Engineer: The surface this nanobody covers is a largely helical face of a bacterial DUF86 domain-containing protein, where acidic side chains lie among hydrophobic and basic ones.

The target is: MLPEDKDAGFLWDIREASLDIIEFTSGRTFNEFESNKMVRFAVERQILVIGEAAKGISSALKVKTPGIPWGAIIAQRNILAHEYGEILVERVWRVAKDNIPELLKQIEPFIPDMPE

The starting binder, our first template, is: QVQLVESGGGLVQAGGSLRLSCAASGFLFSVWRMEWYRQAPGKEREGVAHIRPGGHGTRYADSVKGRFTISRDNAKNTVYLQMNSLKPEDTAVYYCNVGLIRRRAPSRSYWGQGTQVTVSA

Modelled complex:
């Protein structure tokens, strides 16, 4: 198996986590998001999943996709790095509402077709 | 609530053209693959064409390649099927479909009510 043969799984992981984030934040305002700890934690978890899957993407695919900012995608989970329980909820919200839909659009052409 | 509503069917002579539309609502249309199927009387429903979310990846059944074109307008939540050089064997009810395919959650599949296309000799 070539290293890029695993890329399909990682792309699907990113897709699934992105769709989760879109679903969890759909129809909500920032104030509703801010006040719902369960939704916030679910979104944060999926941001971590996306970063881990992006780390797994092969060098071959990264070279073939220079328009995709893989380093930035991996790094966006850094917004979750906080100390002493301080939360930057607005930053998590902006990633969810602005970055995740764009990420999904960027990777979509490279996601393999689902078998029937 | 997911809804798919087809339109544009009708009666047309062989060699003619029709353009089908499918208006979608109740889901984030722009991130899902859209598909057209058809079912002739006494036959199984068969795939006709599908188009990826960004509009770049299209696929067609062999029987319609070169004659049918699938397209989408994500701003209008609409998918289209342009049918040219129609043949009597294209007579069928045409259905719009979205498969909300998930690996880590239940997948869902939604169908429109269909639109009749009849191609006379």
């Amino acid at each position: 198996m070539l290293p890029e043969d695993k890329d399909a799984g990682f792309l699907w992981d990113i897709r699934e986590a992105s769709l989760d984030i879109i679903e969890f934040t759909s129809g909500r305002t920032f104030n509703e998001f801010e006040s719902n700890k369960m939704v916030r934690f679910a979104v944060e978890r999926q941001i971590l999943v996306i970063g881990e899957a992006a780390k797994g993407i092969s060098s071959a695919l990264k070279v073939k996709t220079p328009g995709i900012p893989w380093g930035a995608i991996i790094a966006q989970r850094n917004i979750l790095a906080h100390e002493y329980g301080e939360i930057l909820v607005e930053r998590v919200w902006r990633v969810a509402k602005d970055n995740i839909p764009e990420l999904l659009k960027q990777i979509e052409p490279f996601i393999p077709d689902m078998p029937e | 609530q997911v809804q798919l509503v087809e339109s544009g069917g009708g009666l047309v002579q062989a060699g003619g053209s029709l353009r089908l539309s499918c208006a979608a609502s109740g889901f984030l249309f722009s991130v899902w693959r859209m598909e057209w199927y058809r079912q002739a009387p006494g036959k199984e429903r068969e795939g006709v064409a599908h188009i990826r979310p960004g509009g770049h990846g299209t696929r067609y059944a062999d029987s319609v390649k070169g004659r049918f074109t699938i397209s989408r307008d994500n701003a209008k939540n609409t998918v289209y099927l342009q049918m040219n050089s129609l043949k009597p064997e294209d007579t069928a009810v045409y259905y719009c479909n979205v498969g909300l395919i998930r690996r880590r959650a239940p997948s869902r599949s939604y169908w429109g009510q269909g639109t009749q296309v009849t191609v006379s000799a």

Analyst: Every structure and outcome here is predicted, not measured. Numbering runs sequentially along each chain, with no antibody scheme. Changes are always in the binder, and each design is compared with the template, the best so far.

Engineer: Take proline 53 to aspartate with arginine 103 to leucine. Pro53 in CDR2 rests against target Glu108, and Arg103 in CDR3 against target Trp12, Glu16 and Met114. Is this a better binder?

Analyst: No, it is predicted to be far poorer, with no reliable placement. Aspartate may repel Glu108, and leucine removes a positive charge near Glu16. Either could be responsible.

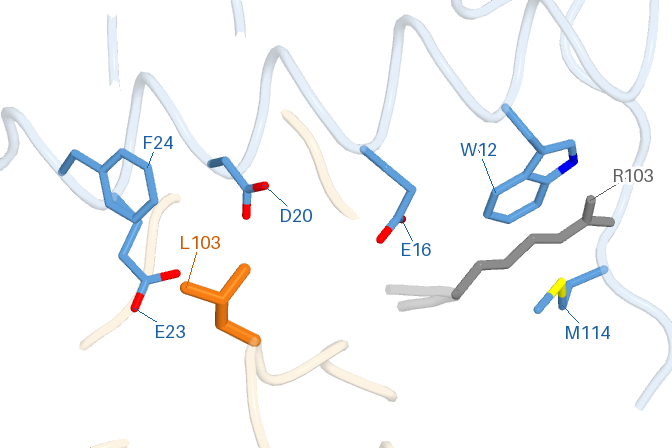
Arginine 103 to leucine, overlaid on the template's pose, with the old side chain gray, the new one orange, and target residues including Trp12, Glu16 and Met114 blue. Throughout, dashed lines are the polar contacts of just the one model drawn; some don't hold up in repeat predictions, and the text doesn't count them.

Engineer: Next is histidine 50 to arginine with glycine 54 to asparagine, both in CDR2. His50 has no steady contact, and Gly54 grazes target Glu108. True or false: this binds about like the template?

Analyst: False; predicted binding is worse. Arg50 forms a salt bridge to target Asp113, but Asn54 only brushes target Pro109, and binder Arg104 loses contacts, including those to target Asp20 and Gln46. The cause is unclear.

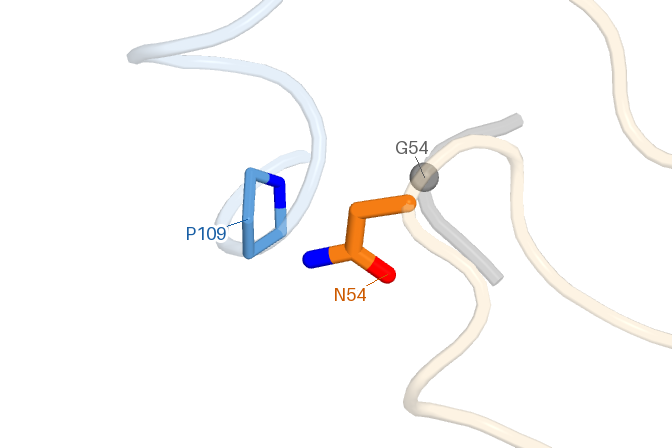
Glycine 54 to asparagine, with target Pro109.

Engineer: Tighter or looser if histidine 50 to arginine comes with glycine 54 to serine instead?

Analyst: Neither, really, in the prediction. Arg50 again pairs with target Asp113, and Ser54 hydrogen-bonds to target Glu108. Only position 54 differs from the previous design, so serine apparently fits better than asparagine alongside Arg50.

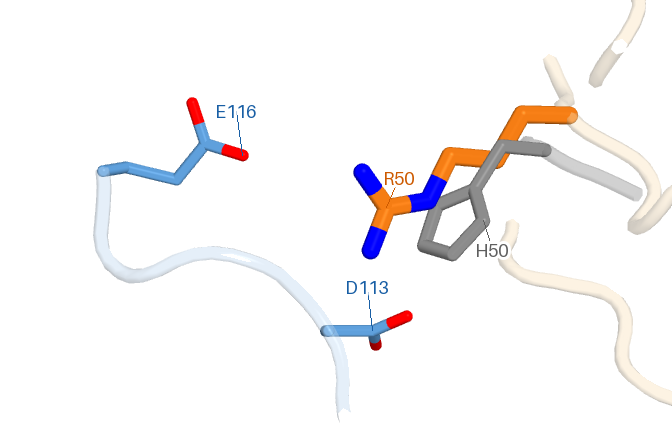
Histidine 50 to arginine, with target Asp113 and Glu116.

Engineer: Would proline 53 to arginine with arginine 102 to tyrosine be a gain or a loss? Pro53 meets target Glu108. Arg102, in CDR3, lies against target Leu19 and forms salt bridges to Glu16, Asp20 and Glu23.

Analyst: A large predicted loss, with no dependable binding arrangement. Tyrosine cannot balance that acidic cluster's charge, and losing proline may also loosen CDR2.

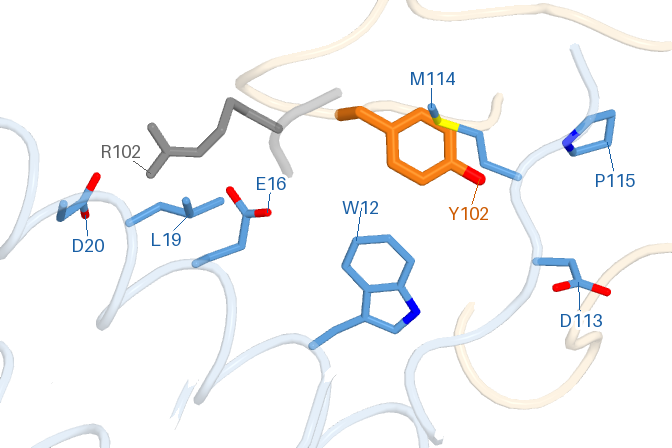
Arginine 102 to tyrosine, with target Trp12, Glu16, Leu19 and Asp20.

Engineer: Does leucine 28 to tryptophan with arginine 102 to tryptophan make a better binder? Leu28, in CDR1, touches target Ile22, while Arg102 faces the acidic cluster.

Analyst: No, a far poorer one is predicted, and its position is uncertain. Tryptophan supplies no charge at 102 and may be too bulky at 28.

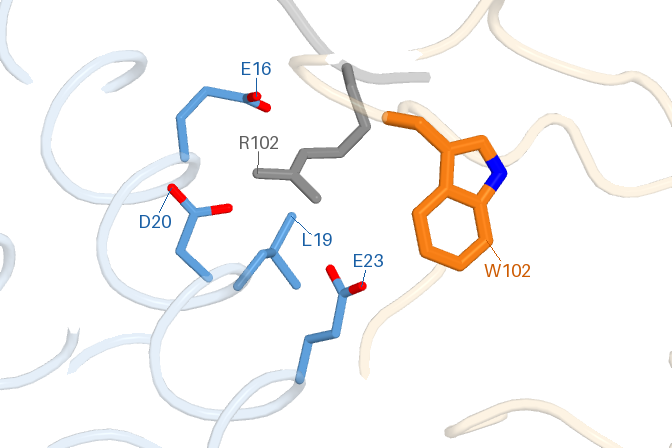
Arginine 102 to tryptophan, overlaid on the template's pose, with target Glu16, Leu19, Asp20 and Glu23.

Engineer: Consider histidine 50 to glutamine with glycine 54 to glutamine, where the old residues offer just a light touch on target Glu108. Binding stays about equal: true or false?

Analyst: False; it is predicted to bind better, and this becomes the template. Gln54 lies against target Lys105 and Glu108, its backbone hydrogen-bonding to Glu108, and binder His56 reaches target Pro109. Binder Arg52 and Arg104 lose some packing, and Arg104 its salt bridge to target Asp20. Gln50 has no steady contact, so better coverage around 54 is the likelier reason, though neither change is isolated.

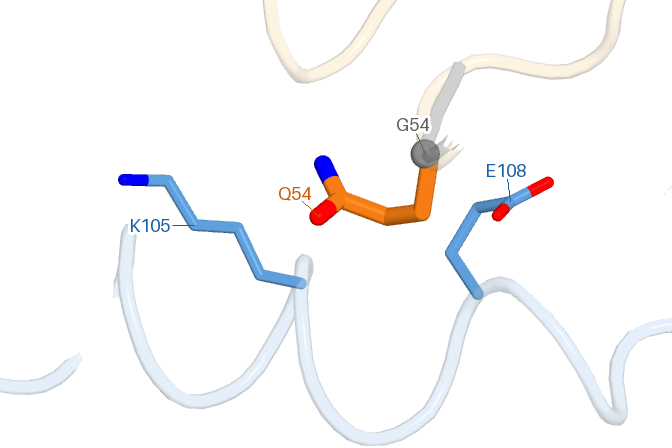
Glycine 54 to glutamine, with target Lys105 and Glu108.

Engineer: Tighter or looser after serine 30 to threonine with arginine 102 to serine? Ser30, in CDR1, skims target Lys105, and Arg102 still bridges the acidic cluster.

Analyst: Much looser, by prediction, with no settled placement. Serine is short and uncharged, so it probably cannot replace those salt bridges, although Thr30 may contribute.

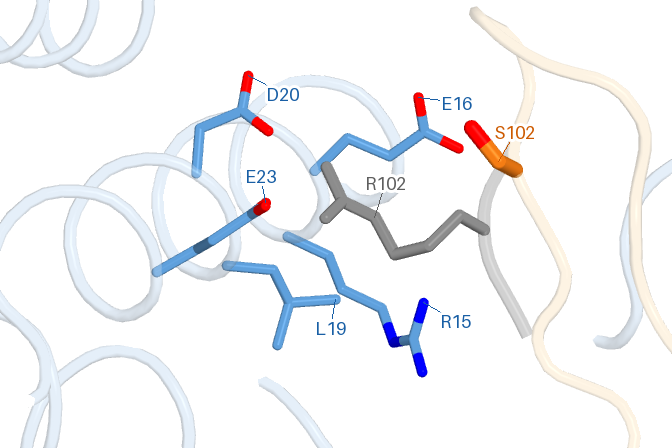
Arginine 102 to serine, with target Arg15, Glu16, Leu19, Asp20 and Glu23.

Engineer: Is isoleucine 101 to valine with arginine 104 to tyrosine a gain or a loss? These CDR3 residues hydrogen-bond through their backbones, to target Arg15 and Glu16 respectively.

Analyst: Neither one, as computed, so the template stays. Val101 adds packing with target Met114, while Tyr104 rests on target Glu16 and hydrogen-bonds to Asp13. Both backbone bonds persist, and may matter more than the additions.

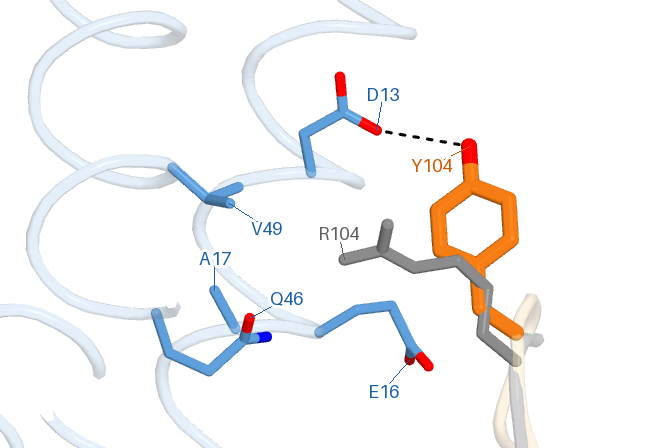
Arginine 104 to tyrosine, with target Asp13, Glu16 and Gln46.

Engineer: Does proline 53 to arginine with arginine 102 to asparagine improve the binder? The old residues meet target Glu108 and the acidic cluster, respectively.

Analyst: No, predicted binding is far poorer, and no trustworthy complex emerges. Any attraction between Arg53 and target Glu108 seemingly cannot make up for losing proline's rigidity, the charge at 102, or both.

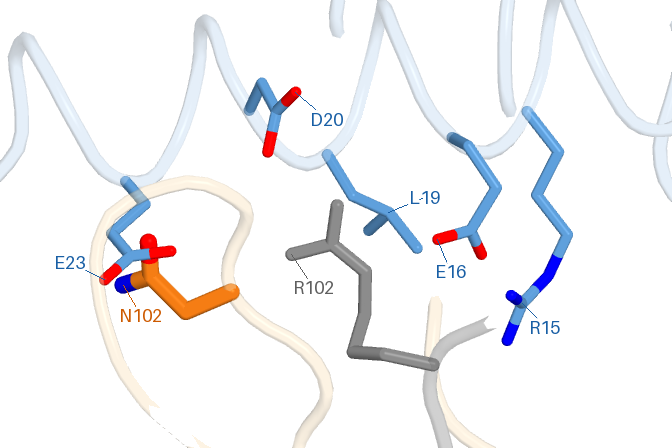
Arginine 102 to asparagine, overlaid on the template's pose, with target Glu16, Asp20 and Glu23.

Engineer: Now isoleucine 101 to tyrosine with arginine 104 to leucine, at the backbone links to target Arg15 and Glu16. True or false: binding is about equal?

Analyst: False; modelled binding is far worse. Both links disappear. Tyr101 only grazes target Glu16, and Leu104 instead meets target Glu23 and Phe24. The pair probably displaces CDR3 along the helix.

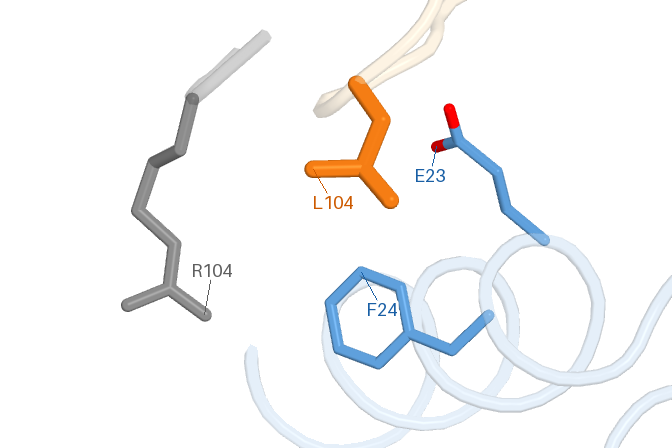
Arginine 104 to leucine, with the template overlaid on the new pose beside target Glu23 and Phe24.

Engineer: Tighter or looser after arginine 52 to tyrosine with arginine 104 to lysine? Arg52, in CDR2, forms salt bridges to target Glu108 and Asp113 and hydrogen-bonds to the backbones of Glu108 and Ile111. Arg104 has its bond to target Glu16.

Analyst: Much looser, in the prediction. The binder shifts, Tyr52 bonds to the backbone of target Pro115 instead, and Gln54 loses target Glu108. Lys104 keeps its backbone bond and pairs with target Asp13, so losing the Arg52 network is the likelier cause.

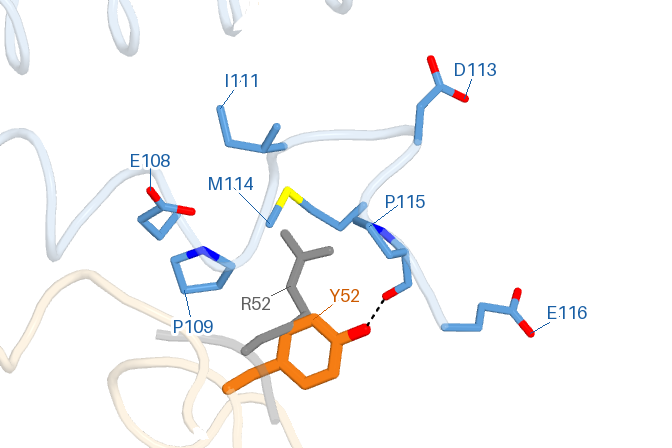
Arginine 52 to tyrosine, with target Glu108, Ile111, Asp113 and Pro115.

Engineer: Would isoleucine 101 to leucine with arginine 103 to histidine be a gain or a loss? Ile101 bonds to target Arg15, and Arg103 lies against target Trp12, Glu16 and Met114.

Analyst: A predicted loss. Those contacts all survive, and Leu101 adds packing with target Met114, so the contacts don't explain it.

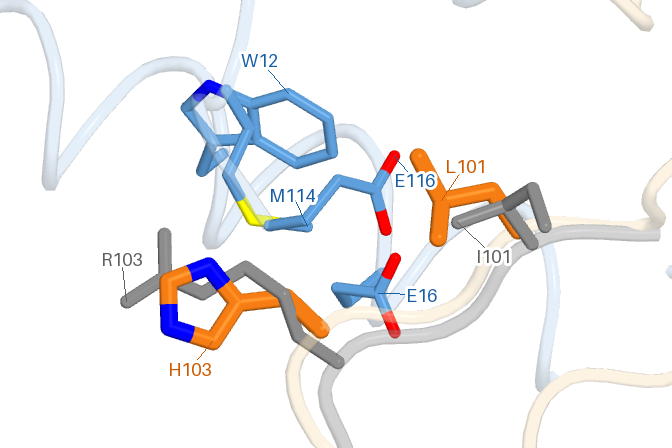
Arginine 103 to histidine and isoleucine 101 to leucine, with target Trp12, Glu16 and Met114.

Engineer: Take serine 30 to asparagine with arginine 104 to serine. Ser30 brushes target Lys105, and Arg104 bonds to target Glu16. About equal binding: true or false?

Analyst: True, as predicted, and the template stays. Asn30 has no steady contact, Ser104 keeps the backbone bond and adds a side-chain bond to Glu16, and binder Arg103 pairs with target Asp13. Position 104 apparently needs no positive charge.

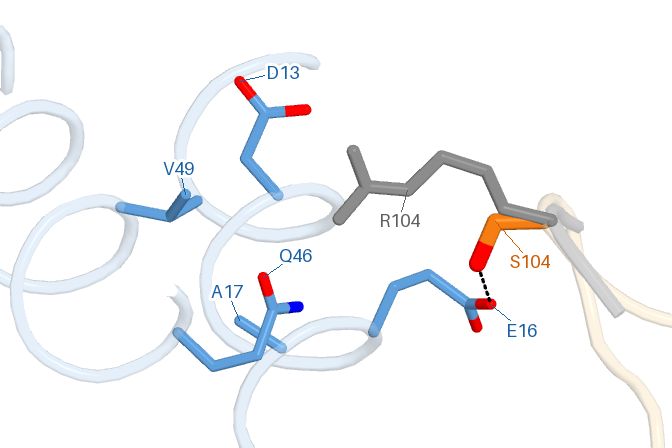
Arginine 104 to serine, with target Asp13, Glu16 and Ala17.

Engineer: Tighter or looser after serine 30 to aspartate with isoleucine 101 to valine? The old residues skim target Lys105 and bond to target Arg15, respectively.

Analyst: Far looser, as computed, with no reliable placement. Val101 is tolerated alongside Tyr104, which casts suspicion on Asp30. The contacts don't show why, since a nearby lysine should welcome an acid.

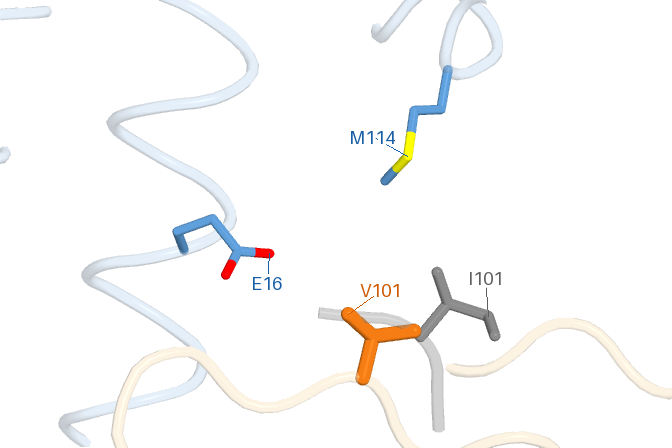
Isoleucine 101 to valine, overlaid on the template's pose, with target Glu16 and Met114.

Engineer: Does serine 30 to tryptophan with arginine 102 to histidine give a better binder? Ser30 sits at the edge of target Lys105, and Arg102 in the acidic cluster.

Analyst: No, it is expected to be far poorer, and its position is unresolved. Histidine is shorter than arginine and mostly neutral, probably a poor match for those acids. Bulk at 30 may also hurt.

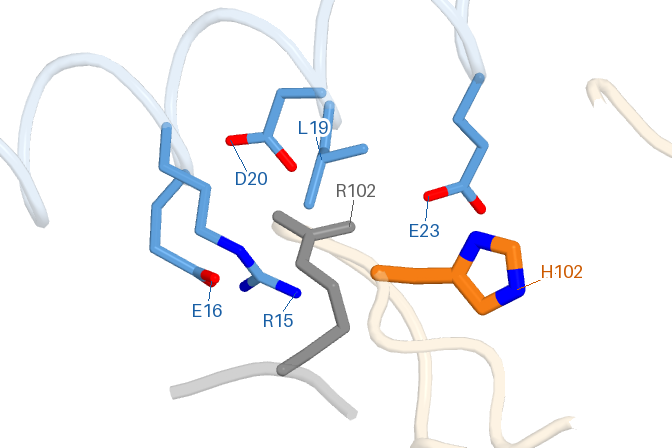
Arginine 102 to histidine, overlaid on the template's pose, with target Glu16, Asp20 and Glu23.

Engineer: Gain or loss for valine 31 to lysine with arginine 104 to glutamine? Val31, in CDR1, touches target Leu104, and binder Arg104 bonds to target Glu16.

Analyst: A large predicted loss, without a convincing complex. Binder position 104 accepts serine or tyrosine in other designs, so placing a charged lysine against the target's leucine seems the likelier problem.

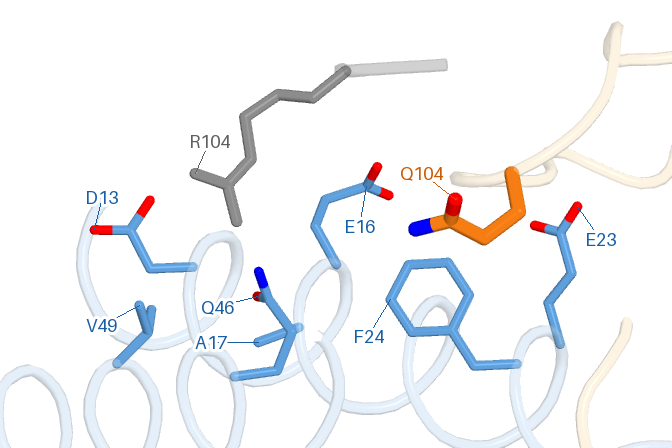
Arginine 104 to glutamine, overlaid on the template's pose, with target Asp13, Glu16 and Glu23.

Engineer: Consider valine 31 to tyrosine with glutamine 54 to tyrosine. Val31 meets target Leu104, and Gln54 target Lys105 and Glu108. True or false: binding is about equal?

Analyst: False; predicted binding is better, and this becomes the template. Tyr31 spans target Leu19, Ile22 and Leu104. Tyr54 keeps the packing at its position, though not the backbone bond. Binder Arg33 gains a salt bridge to target Asp113, while binder Arg52 and His56 settle against target Glu108 and Lys105, respectively. The rings plausibly cover more nonpolar surface, but their contributions can't be separated.

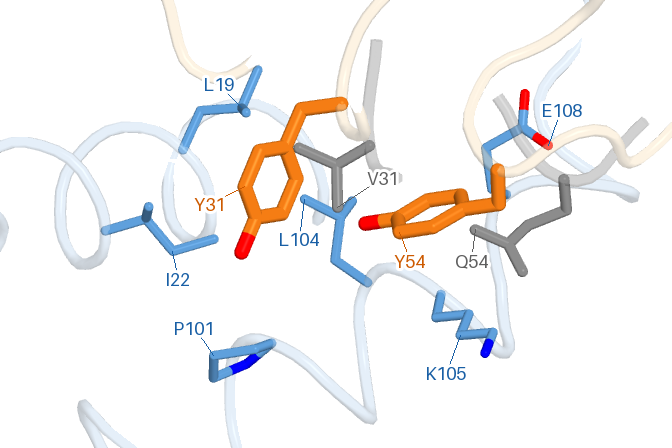
Glutamine 54 to tyrosine and valine 31 to tyrosine, with target Leu19, Ile22, Leu104, Lys105 and Glu108.

Engineer: Tighter or looser after tyrosine 31 to isoleucine with arginine 103 to glutamine? Tyr31 covers that hydrophobic patch, and Arg103 lies against target Trp12, Glu16 and Met114.

Analyst: Neither, really, by prediction, so the template stays. Ile31 reaches only target Leu104, and binder Arg33 loses its salt bridge, while Gln103 preserves arginine's packing and backbone bond. This suggests that neither a ring at 31 nor a charge at 103 is essential.

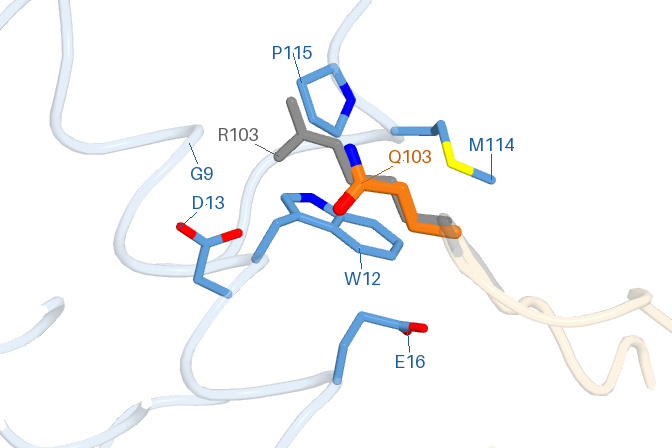
Arginine 103 to glutamine, with target Trp12, Asp13, Glu16 and Met114.

Engineer: Which design is best overall?

Analyst: The one carrying valine 31 to tyrosine, histidine 50 to glutamine and glycine 54 to tyrosine. It is predicted to bind far better than the start, with a confidently modelled interface.

Its sequence is: QVQLVESGGGLVQAGGSLRLSCAASGFLFSYWRMEWYRQAPGKEREGVAQIRPYGHGTRYADSVKGRFTISRDNAKNTVYLQMNSLKPEDTAVYYCNVGLIRRRAPSRSYWGQGTQVTVSA

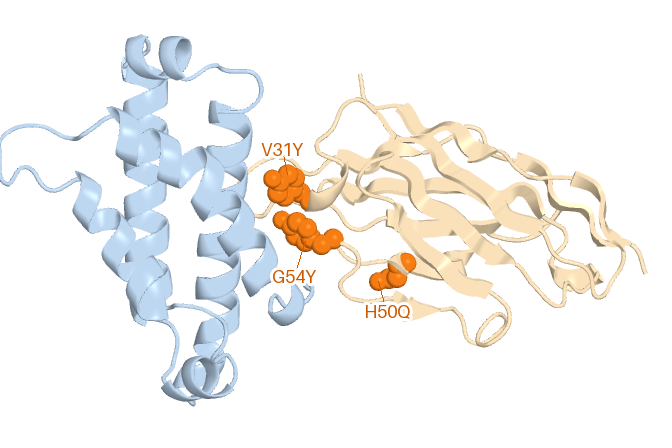
The whole final complex, with the target pale blue, the binder pale orange, and side chains that differ from the start as orange spheres.

Engineer: What does this target want from a binder?

Analyst: The predictions favor arginine at binder position 102, facing target Glu16, Asp20 and Glu23, and at 52, facing target Glu108 and Asp113. Every design replacing either fares far worse, though always with a second change. They also favor a largely hydrophobic side chain at 31, against the patch around target Leu104, and tyrosine or glutamine at 54, long enough to lie along target Lys105 and Glu108.

In CDR3, they favor keeping the backbone bonds from 101, 103 and 104 to target Arg15 and Glu16. Flexible arginine or glutamine suits 103, against target Trp12 and Met114, while 104 accepts quite different side chains. Avoid changes that displace this loop and, more tentatively, lysine at 31, aspartate at 30 and replacing binder Pro53.